User: The target is a DNA replication complex GINS family protein from an unclassified Vulcanisaeta, and the binder is a nanobody.

Starting design: QVQLVESGGGLVQAGGSLRLSCAASGYTSSILQIGWFRQAPGKEREGVAAMIISVDEPLYADSVKGRFTISRDKGKNTVYLQMDSLKPEDTATYYCAAYILTRSGGLKIQWGQGTQVTVSS

Target: MLEVLIKRGVASLLDEDKIGSEEILKRVWLENRAPSELRELPRDFYVRARLSMVGGDQRSVRIYAQQLRELAQLRLRKILTLLAVNPGIADSRDFLDKLTIEEEELVKSIAPIIREFLNAVVGLQ

Modelled complex:
């Protein structure tokens, strides 16, 4: 609901809740710093990032969005690798606490599919 | 389009200091972030320190906070890593790394060739 109000110009994101490009660059660096380890993100990180693009010029928004995509893809590769090794990690509170809302939703959707595939490969049900 | 050349590595006794330099050349206006990664034999490459250019903000790995200081020469395209209180576990090849804004608006990492730092006990 808040996202709709901001896009209509009825409300605005507080400056302290905005995510600047420097924060995205910091998060990219953190994911690259230890490539085998998934870093925590706040659950609302991607929502706040999308809202932070509202009102920006076309070029700035495009560059920001591509940097955000880089972060999301780095994290996605790590998430998918962990799920491939052990899809049961989708039930781990420690793992889920590192994810945004969107990432958790993805994990819950994909983990059963991976589990069924691996069972089918070895002939177990 | 961007070239990175490291210097300043060497052999030092534990507790000693070294200062690494990274000279950037070419299309340096595209650099958004520049800093240092390191890799010891048999280990994954890890981030050490970086400078976010737009806000002149340093970032540090926890293992080096208080011992290492990243800085840059605003008049030149050179970034420095002052390494104090060196430990044997700091022994690694140190790579300058720059996060580059591409022409398509994307992000890529440009790497230097690396400089060896060896800390003897």
């Amino acid at each position: 609901m808040l996202e709709v109000l901001i896009k209509r110009g009825v409300a605005s994101l507080l400056d302290e809740d905005k995510i600047g490009s420097e924060e995205i660059l910091k998060r990219v660096w953190l994911e690259n710093r230890a490539p085998s380890e998934l870093r925590e993100l706040p659950r609302d990180f991607y929502v706040r990032a999308r809202l932070s693009m509202v009102g920006g010029d076309q070029r700035s928004v495009r560059i920001y969005a591509q940097q955000l995509r880089e972060l999301a893809q780095l994290r996605l590769r790590k998430i998918l690798t962990l799920l491939a090794v052990n899809p049961g990690i989708a039930d781990s509170r420690d793992f889920l606490d590192k994810l945004t809302i969107e990432e958790e939703e993805l994990v819950k959707s994909i983990a059963p599919i991976i589990r069924e595939f691996l069972n089918a490969v070895v002939g177990l049900q | 389009q961007v070239q990175l050349v490291e210097s300043g590595g060497g052999l030092v006794q534990a507790g000693g200091s070294l200062r690494l330099s990274c000279a950037a050349s070419g299309y340096t206006s595209s650099i958004l972030q520049i800093g240092w990664f390191r890799q010891a034999p048999g280990k994954e490459r890890e981030g050490v320190a970086a400078m976010i250019i737009s806000v002149d903000e340093p970032l540090y790995a926890d293992s080096v906070k208080g011992r290492f200081t990243i800085s840059r020469d605003k008049g030149k395209n050179t970034v420095y890593l002052q390494m104090d209180s060196l430990k044997p576990e700091d022994t690694a090849t140190y790579y300058c790394a720059a996060y580059i804004l591409t022409r398509s608006g994307g992000l890529k990492i440009q790497w230097g060739q690396g400089t060896q730092v060896t800390v003897s006990s």

How does the design sit?

Reply: All structures and outcomes here are computed, so experiments might show something different. Numbering runs sequentially along each chain, without an antibody scheme.

The nanobody covers a mostly helical site. Its Gln33, Phe37, Ala50, Leu59 and Tyr99 surround target Trp29, while CDR3 reaches target Arg62 and Ile63. Framework residues Glu44 and Gly47 hydrogen-bond to target Ser36 and Arg33, respectively. Each step is compared with the template, the best design so far.

User: What does tryptophan in place of Leu32 do?

Reply: Leu32, in CDR1, rests against target Leu25. The variant ranks far lower and has no reliable pose. The indole ring may be too bulky here.

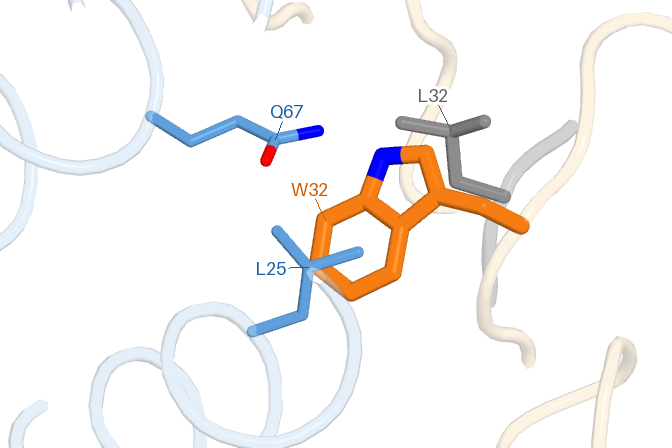
Tryptophan (orange) in place of Leu32 (gray), with target Leu25 and Gln67 (blue). In every panel, a dashed line is a polar contact in that particular model; only those that persist from model to model count as bonds in the text.

User: What about proline in place of Ala50, lysine in place of Tyr99 and tryptophan in place of Ile109?

Reply: CDR2's Ala50 meets target Trp29. In CDR3, Tyr99 contacts target Val28 and Trp29 and hydrogen-bonds to target Asn32, which binder Ile109 grazes. Predicted binding is much weaker, with no dependable placement. Disrupted packing around target Trp29 is plausible, but no single edit can be blamed.

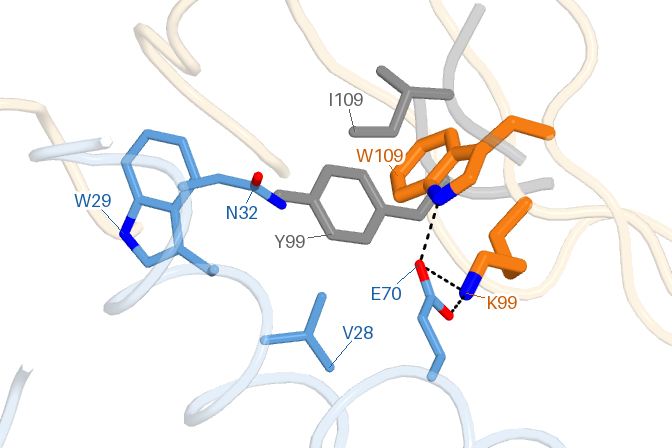
Lysine in place of Tyr99 and tryptophan in place of Ile109, with target Val28, Trp29, Asn32 and Glu70.

User: And glutamine in place of Leu59?

Reply: This CDR2 leucine lies against target Lys26 and Trp29. The design underperforms badly in silico, and its pose is uncertain. A polar amide probably suits the indole and lysine's hydrocarbon stem poorly.

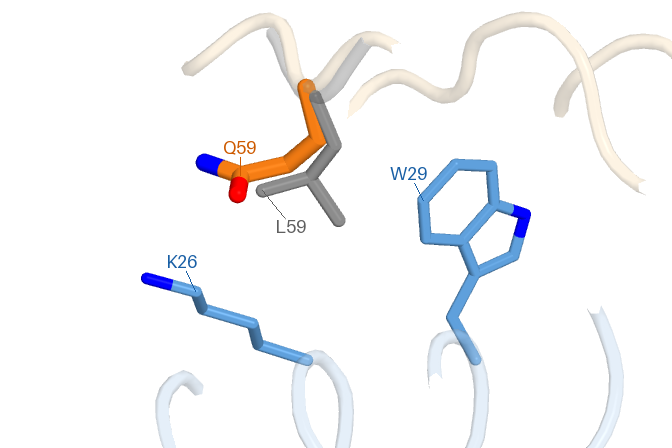
Glutamine in place of Leu59, overlaid on the template's pose, with target Lys26 and Trp29.

User: Threonine in place of Leu101?

Reply: Leu101, in CDR3, touches target Ile63. This step ranks higher and becomes the template. Threonine makes no consistent target contact, so the contacts don't explain the gain.

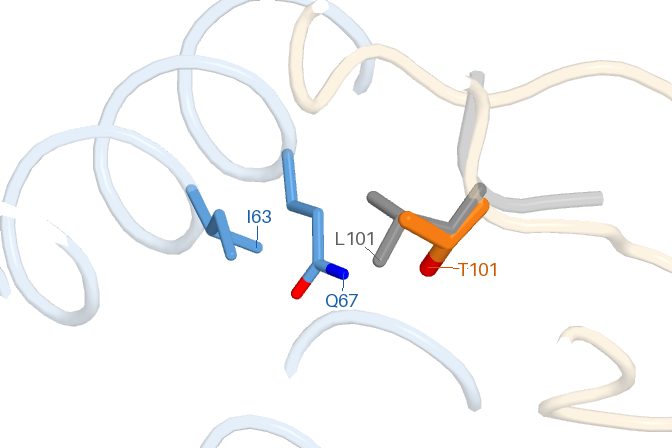
Threonine in place of Leu101, with target Ile63 and Gln67.

User: How does serine in place of Asp56 fare?

Reply: Asp56, in CDR2, has no lasting contact with the target. The ranking is about level, and the template stays. Serine makes none either. Elsewhere, binder Ile52 gains target Leu25, while binder Tyr99 and Leu107 lose target Trp29 and Leu25, respectively. The charge seems dispensable.

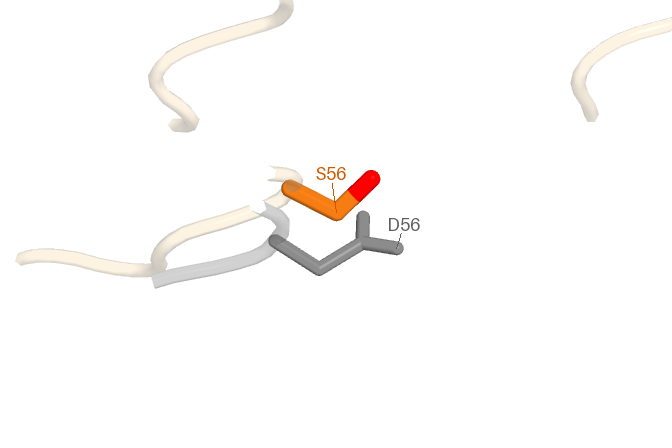
Serine in place of Asp56, with no target residue near enough to draw.

User: Isoleucine in place of Val55?

Reply: Val55, in CDR2, leans on target Glu22. Predicted binding is essentially unchanged, so valine stays. Isoleucine makes the same contact, its extra carbon apparently adding little.

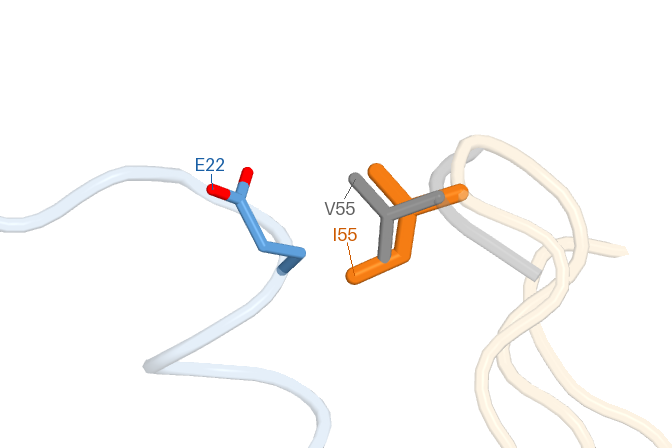
Isoleucine in place of Val55, with target Glu22.

User: What about valine in place of Gln33, with serine in place of both Arg103 and Gly105?

Reply: CDR1's Gln33 contacts target Trp29. In CDR3, Arg103 has no regular target partner, and Gly105 brushes target Ile63 and Gln66. The combination is predicted to bind more tightly, and all three edits carry forward. Val33 meets target Leu25, Ser105 rests on target Gln66, and Ser103 stays free. The nonpolar valine-leucine pairing may help, though this step cannot separate the edits.

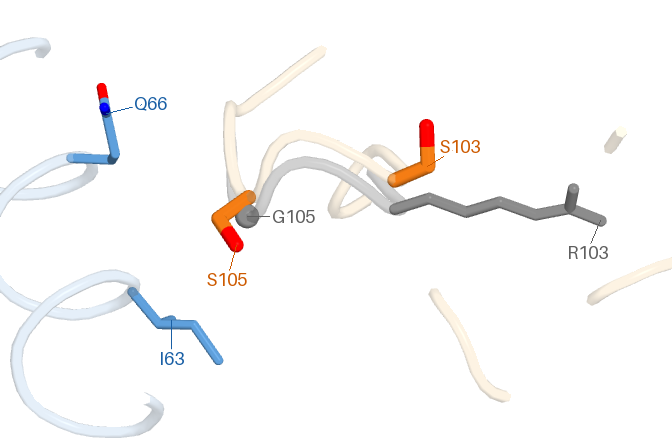
Serine in place of both Gly105 and Arg103, with target Ile63 and Gln66.

User: Asparagine in place of Leu32?

Reply: Leu32 still sits against target Leu25. The variant outperforms the template in silico and replaces it. Asparagine keeps that contact, although binder Leu107 loses it. Binder Thr101 now touches target Ile63 and Gln67, hydrogen-bonding to the latter. Given tryptophan's result, a compact residue here may let the loops settle better.

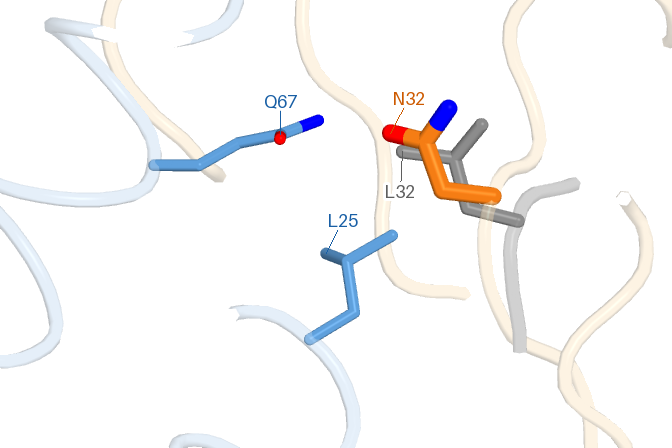
Asparagine in place of Leu32, with target Leu25 and Gln67.

User: And isoleucine in place of Val55 on this template?

Reply: Valine still contacts target Glu22. The ranking hardly moves, and the edit is dropped. Isoleucine again meets only that glutamate, suggesting either side chain suffices.

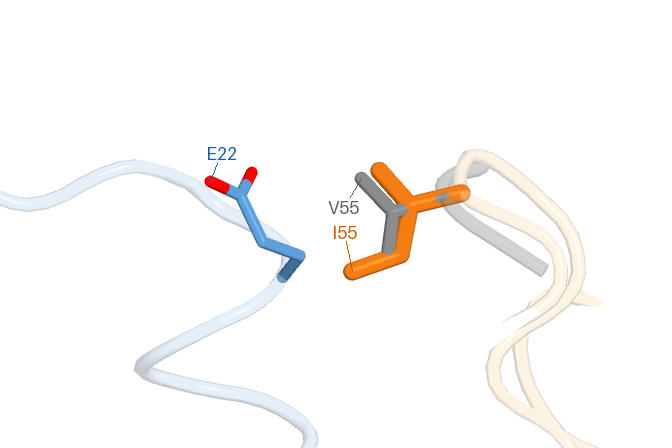
Isoleucine in place of Val55, beside target Glu22.

User: Asparagine in place of Leu107?

Reply: This CDR3 leucine now lies along target Gln67 and Glu70. The variant is predicted to bind far more weakly. Asparagine retains only the glutamate contact, and binder Thr101 loses its hydrogen bond to target Gln67. Leucine's nonpolar surface may help seat the loop.

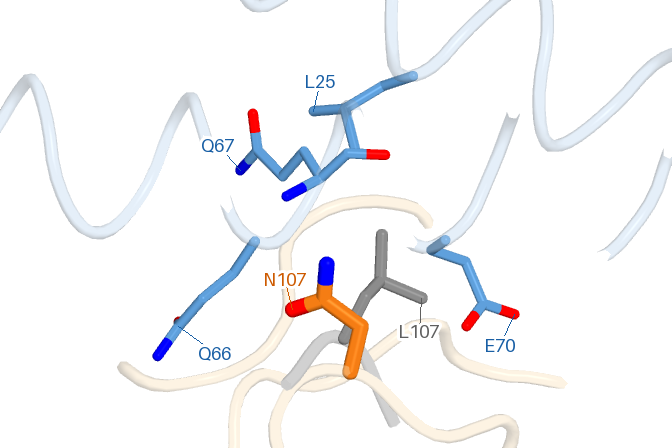
Asparagine in place of Leu107, with target Leu25, Gln66, Gln67 and Glu70.

User: What about glutamine in place of Val33, isoleucine in place of Thr101 and glycine in place of Ser105?

Reply: Val33 touches target Leu25, Thr101 contacts target Ile63 and hydrogen-bonds to target Gln67, and Ser105 skims target Gln66. Together the edits rank far lower. No trustworthy pose emerges, and their separate effects are unresolved.

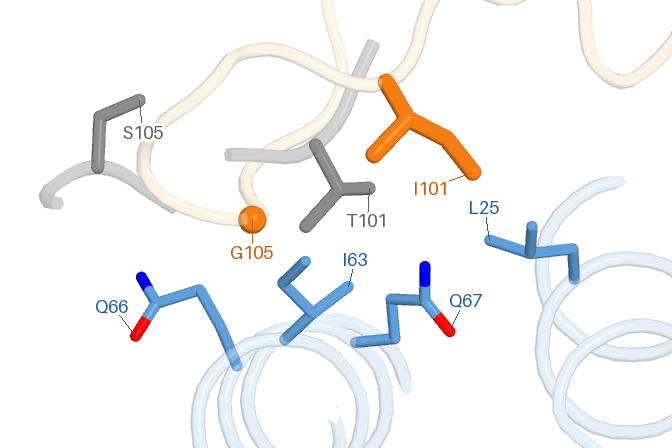
Isoleucine in place of Thr101 and glycine in place of Ser105, with target Leu25, Ile63, Gln66 and Gln67.

User: And glutamine in place of Val33 alone?

Reply: This removes the valine beside target Leu25. Predicted binding is much weaker. Glutamine returns to target Trp29, suggesting that nonpolar contact with the leucine is worth more. This step isolates valine's value in the current template.

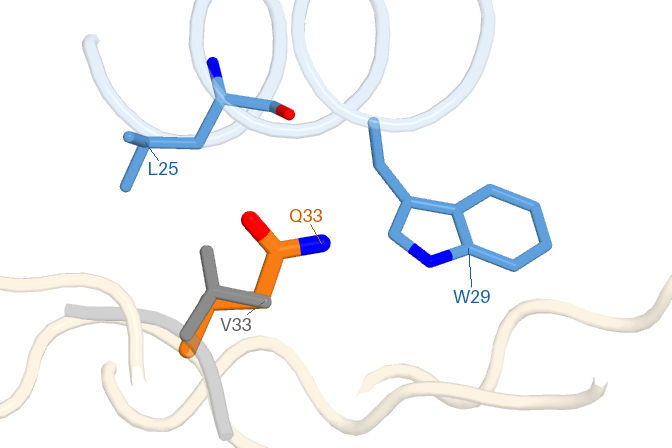
Glutamine in place of Val33, with target Leu25 and Trp29.

User: Alanine in place of Gly106?

Reply: Gly106, in CDR3, just grazes target Gln66. The edit ranks higher and joins the template. Alanine's own contact stays faint, but binder Ser105 gains target Arg62 and Ile63, and binder Leu107 regains target Leu25. Binder Thr101 loses its packing and hydrogen bond with target Gln67. Being less flexible than glycine, alanine may favor a better-fitting loop shape.

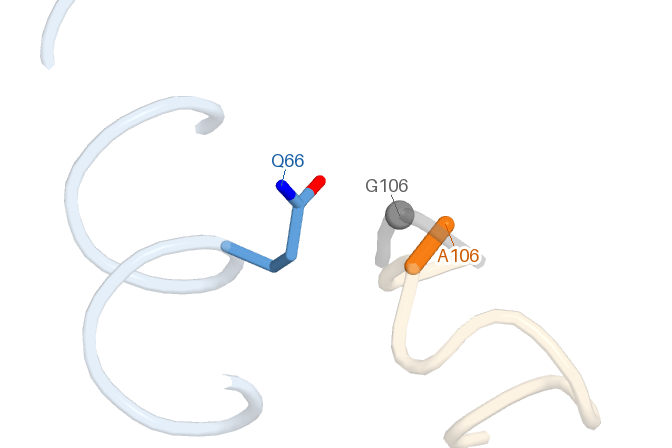
Alanine in place of Gly106, with target Gln66.

User: Glycine in place of Leu59?

Reply: Leu59 still covers target Lys26 and Trp29. The variant ranks far lower and cannot be placed reliably. Together with glutamine's result, this suggests the position needs nonpolar bulk.

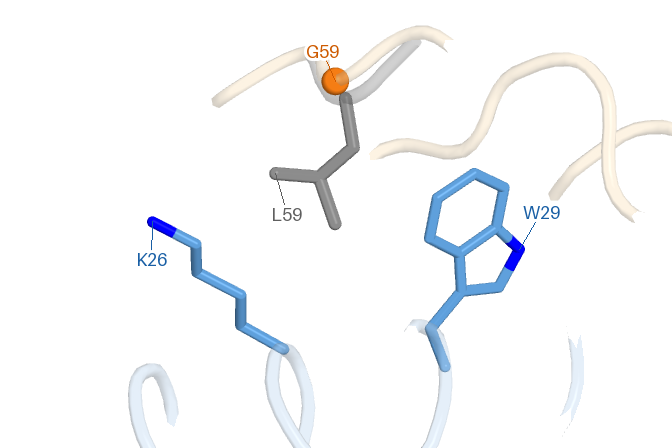
Glycine in place of Leu59, overlaid on the template's pose, with target Lys26 and Trp29.

User: Histidine in place of Leu107?

Reply: Leu107 now bridges target Leu25, Val28 and Glu70. In silico, the design underperforms by a wide margin, leaving its pose unsettled. Like asparagine, histidine may be too polar for this partly hydrophobic patch.

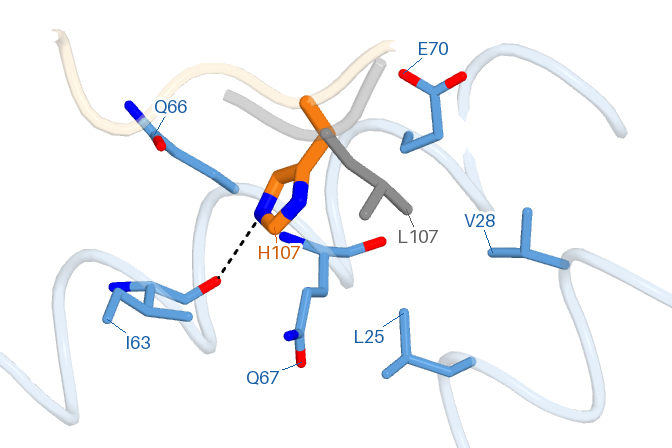
Histidine in place of Leu107, with target Leu25, Val28, Ile63, Gln66, Gln67 and Glu70.

User: Tyrosine in place of Ser105?

Reply: Ser105 rests on target Arg62 and Ile63. Predicted binding is about the same, so serine stays. Tyrosine keeps both contacts and adds target Arg59, so there seems to be room for a ring but little benefit.

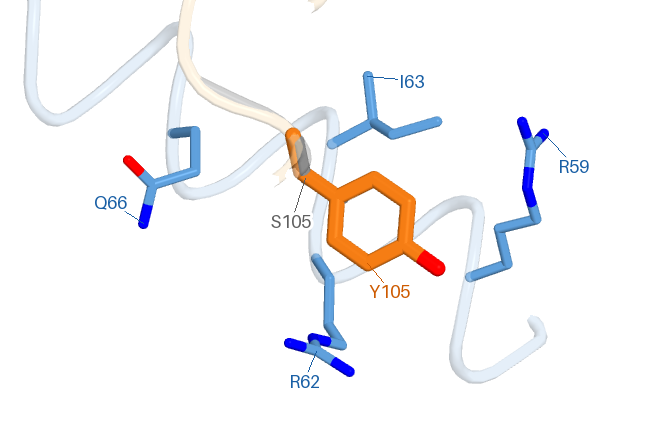
Tyrosine in place of Ser105, with target Arg59, Arg62, Ile63 and Gln66.

User: Arginine in place of Tyr99?

Reply: Tyr99 lies against target Val28 and Trp29 and hydrogen-bonds to target Asn32. The variant is predicted to bind much more weakly and lacks a dependable pose. A flexible, charged chain probably cannot replace the ring's packing, which also fits the earlier lysine-containing variant.

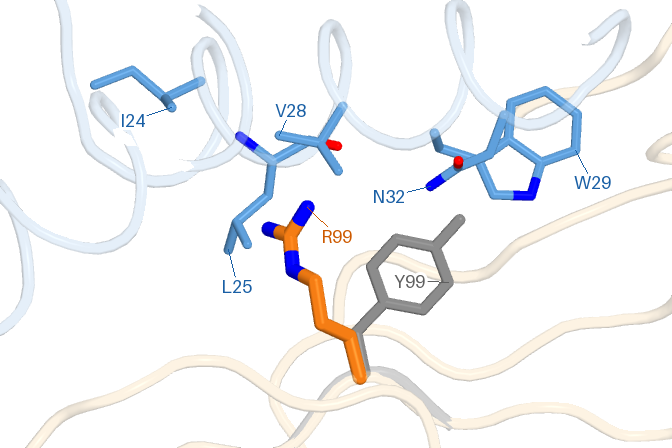
Arginine in place of Tyr99, overlaid on the template's pose, with target Ile24, Leu25, Val28, Trp29 and Asn32.

User: Which design is best overall?

Reply: The template carrying Asn32, Val33, Thr101, Ser103, Ser105 and Ala106 ranks far higher than the start and has a confidently predicted interface.

Final design: QVQLVESGGGLVQAGGSLRLSCAASGYTSSINVIGWFRQAPGKEREGVAAMIISVDEPLYADSVKGRFTISRDKGKNTVYLQMDSLKPEDTATYYCAAYITTSSSALKIQWGQGTQVTVSS

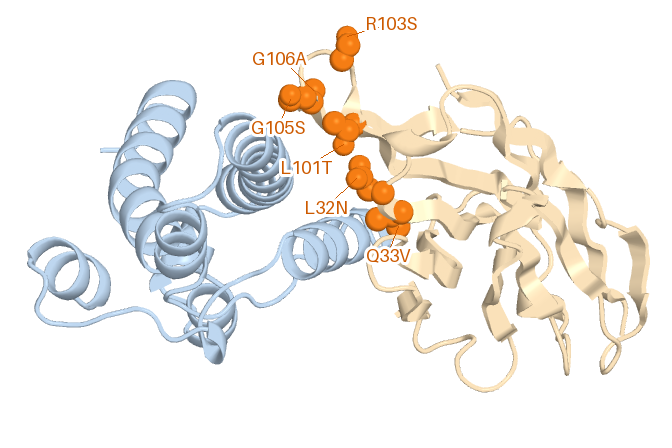
The final complex, with the target pale blue, the binder pale orange and side chains that differ from the start as orange spheres.

User: What does this target want from a binder?

Reply: The predictions favor nonpolar cover over target Leu25, Val28 and Trp29. On the binder, that means a small hydrophobic Val33, aliphatic bulk at Leu59 and Leu107, and an aromatic Tyr99 that also hydrogen-bonds to target Asn32. Binder Phe37, Ala50 and Ile52 add packing, and Glu44 and Gly47 add hydrogen bonds, though no step tests these individually.

Around that core, the predictions favor compact binder residues: Asn32, Thr101 and Ala106. Binder positions 55, 56 and 105 tolerate the single edits tried. The choices they disfavor are tryptophan at 32, glutamine at 33, a polar or missing side chain at 59, polar replacements at 107 and a positive charge at 99.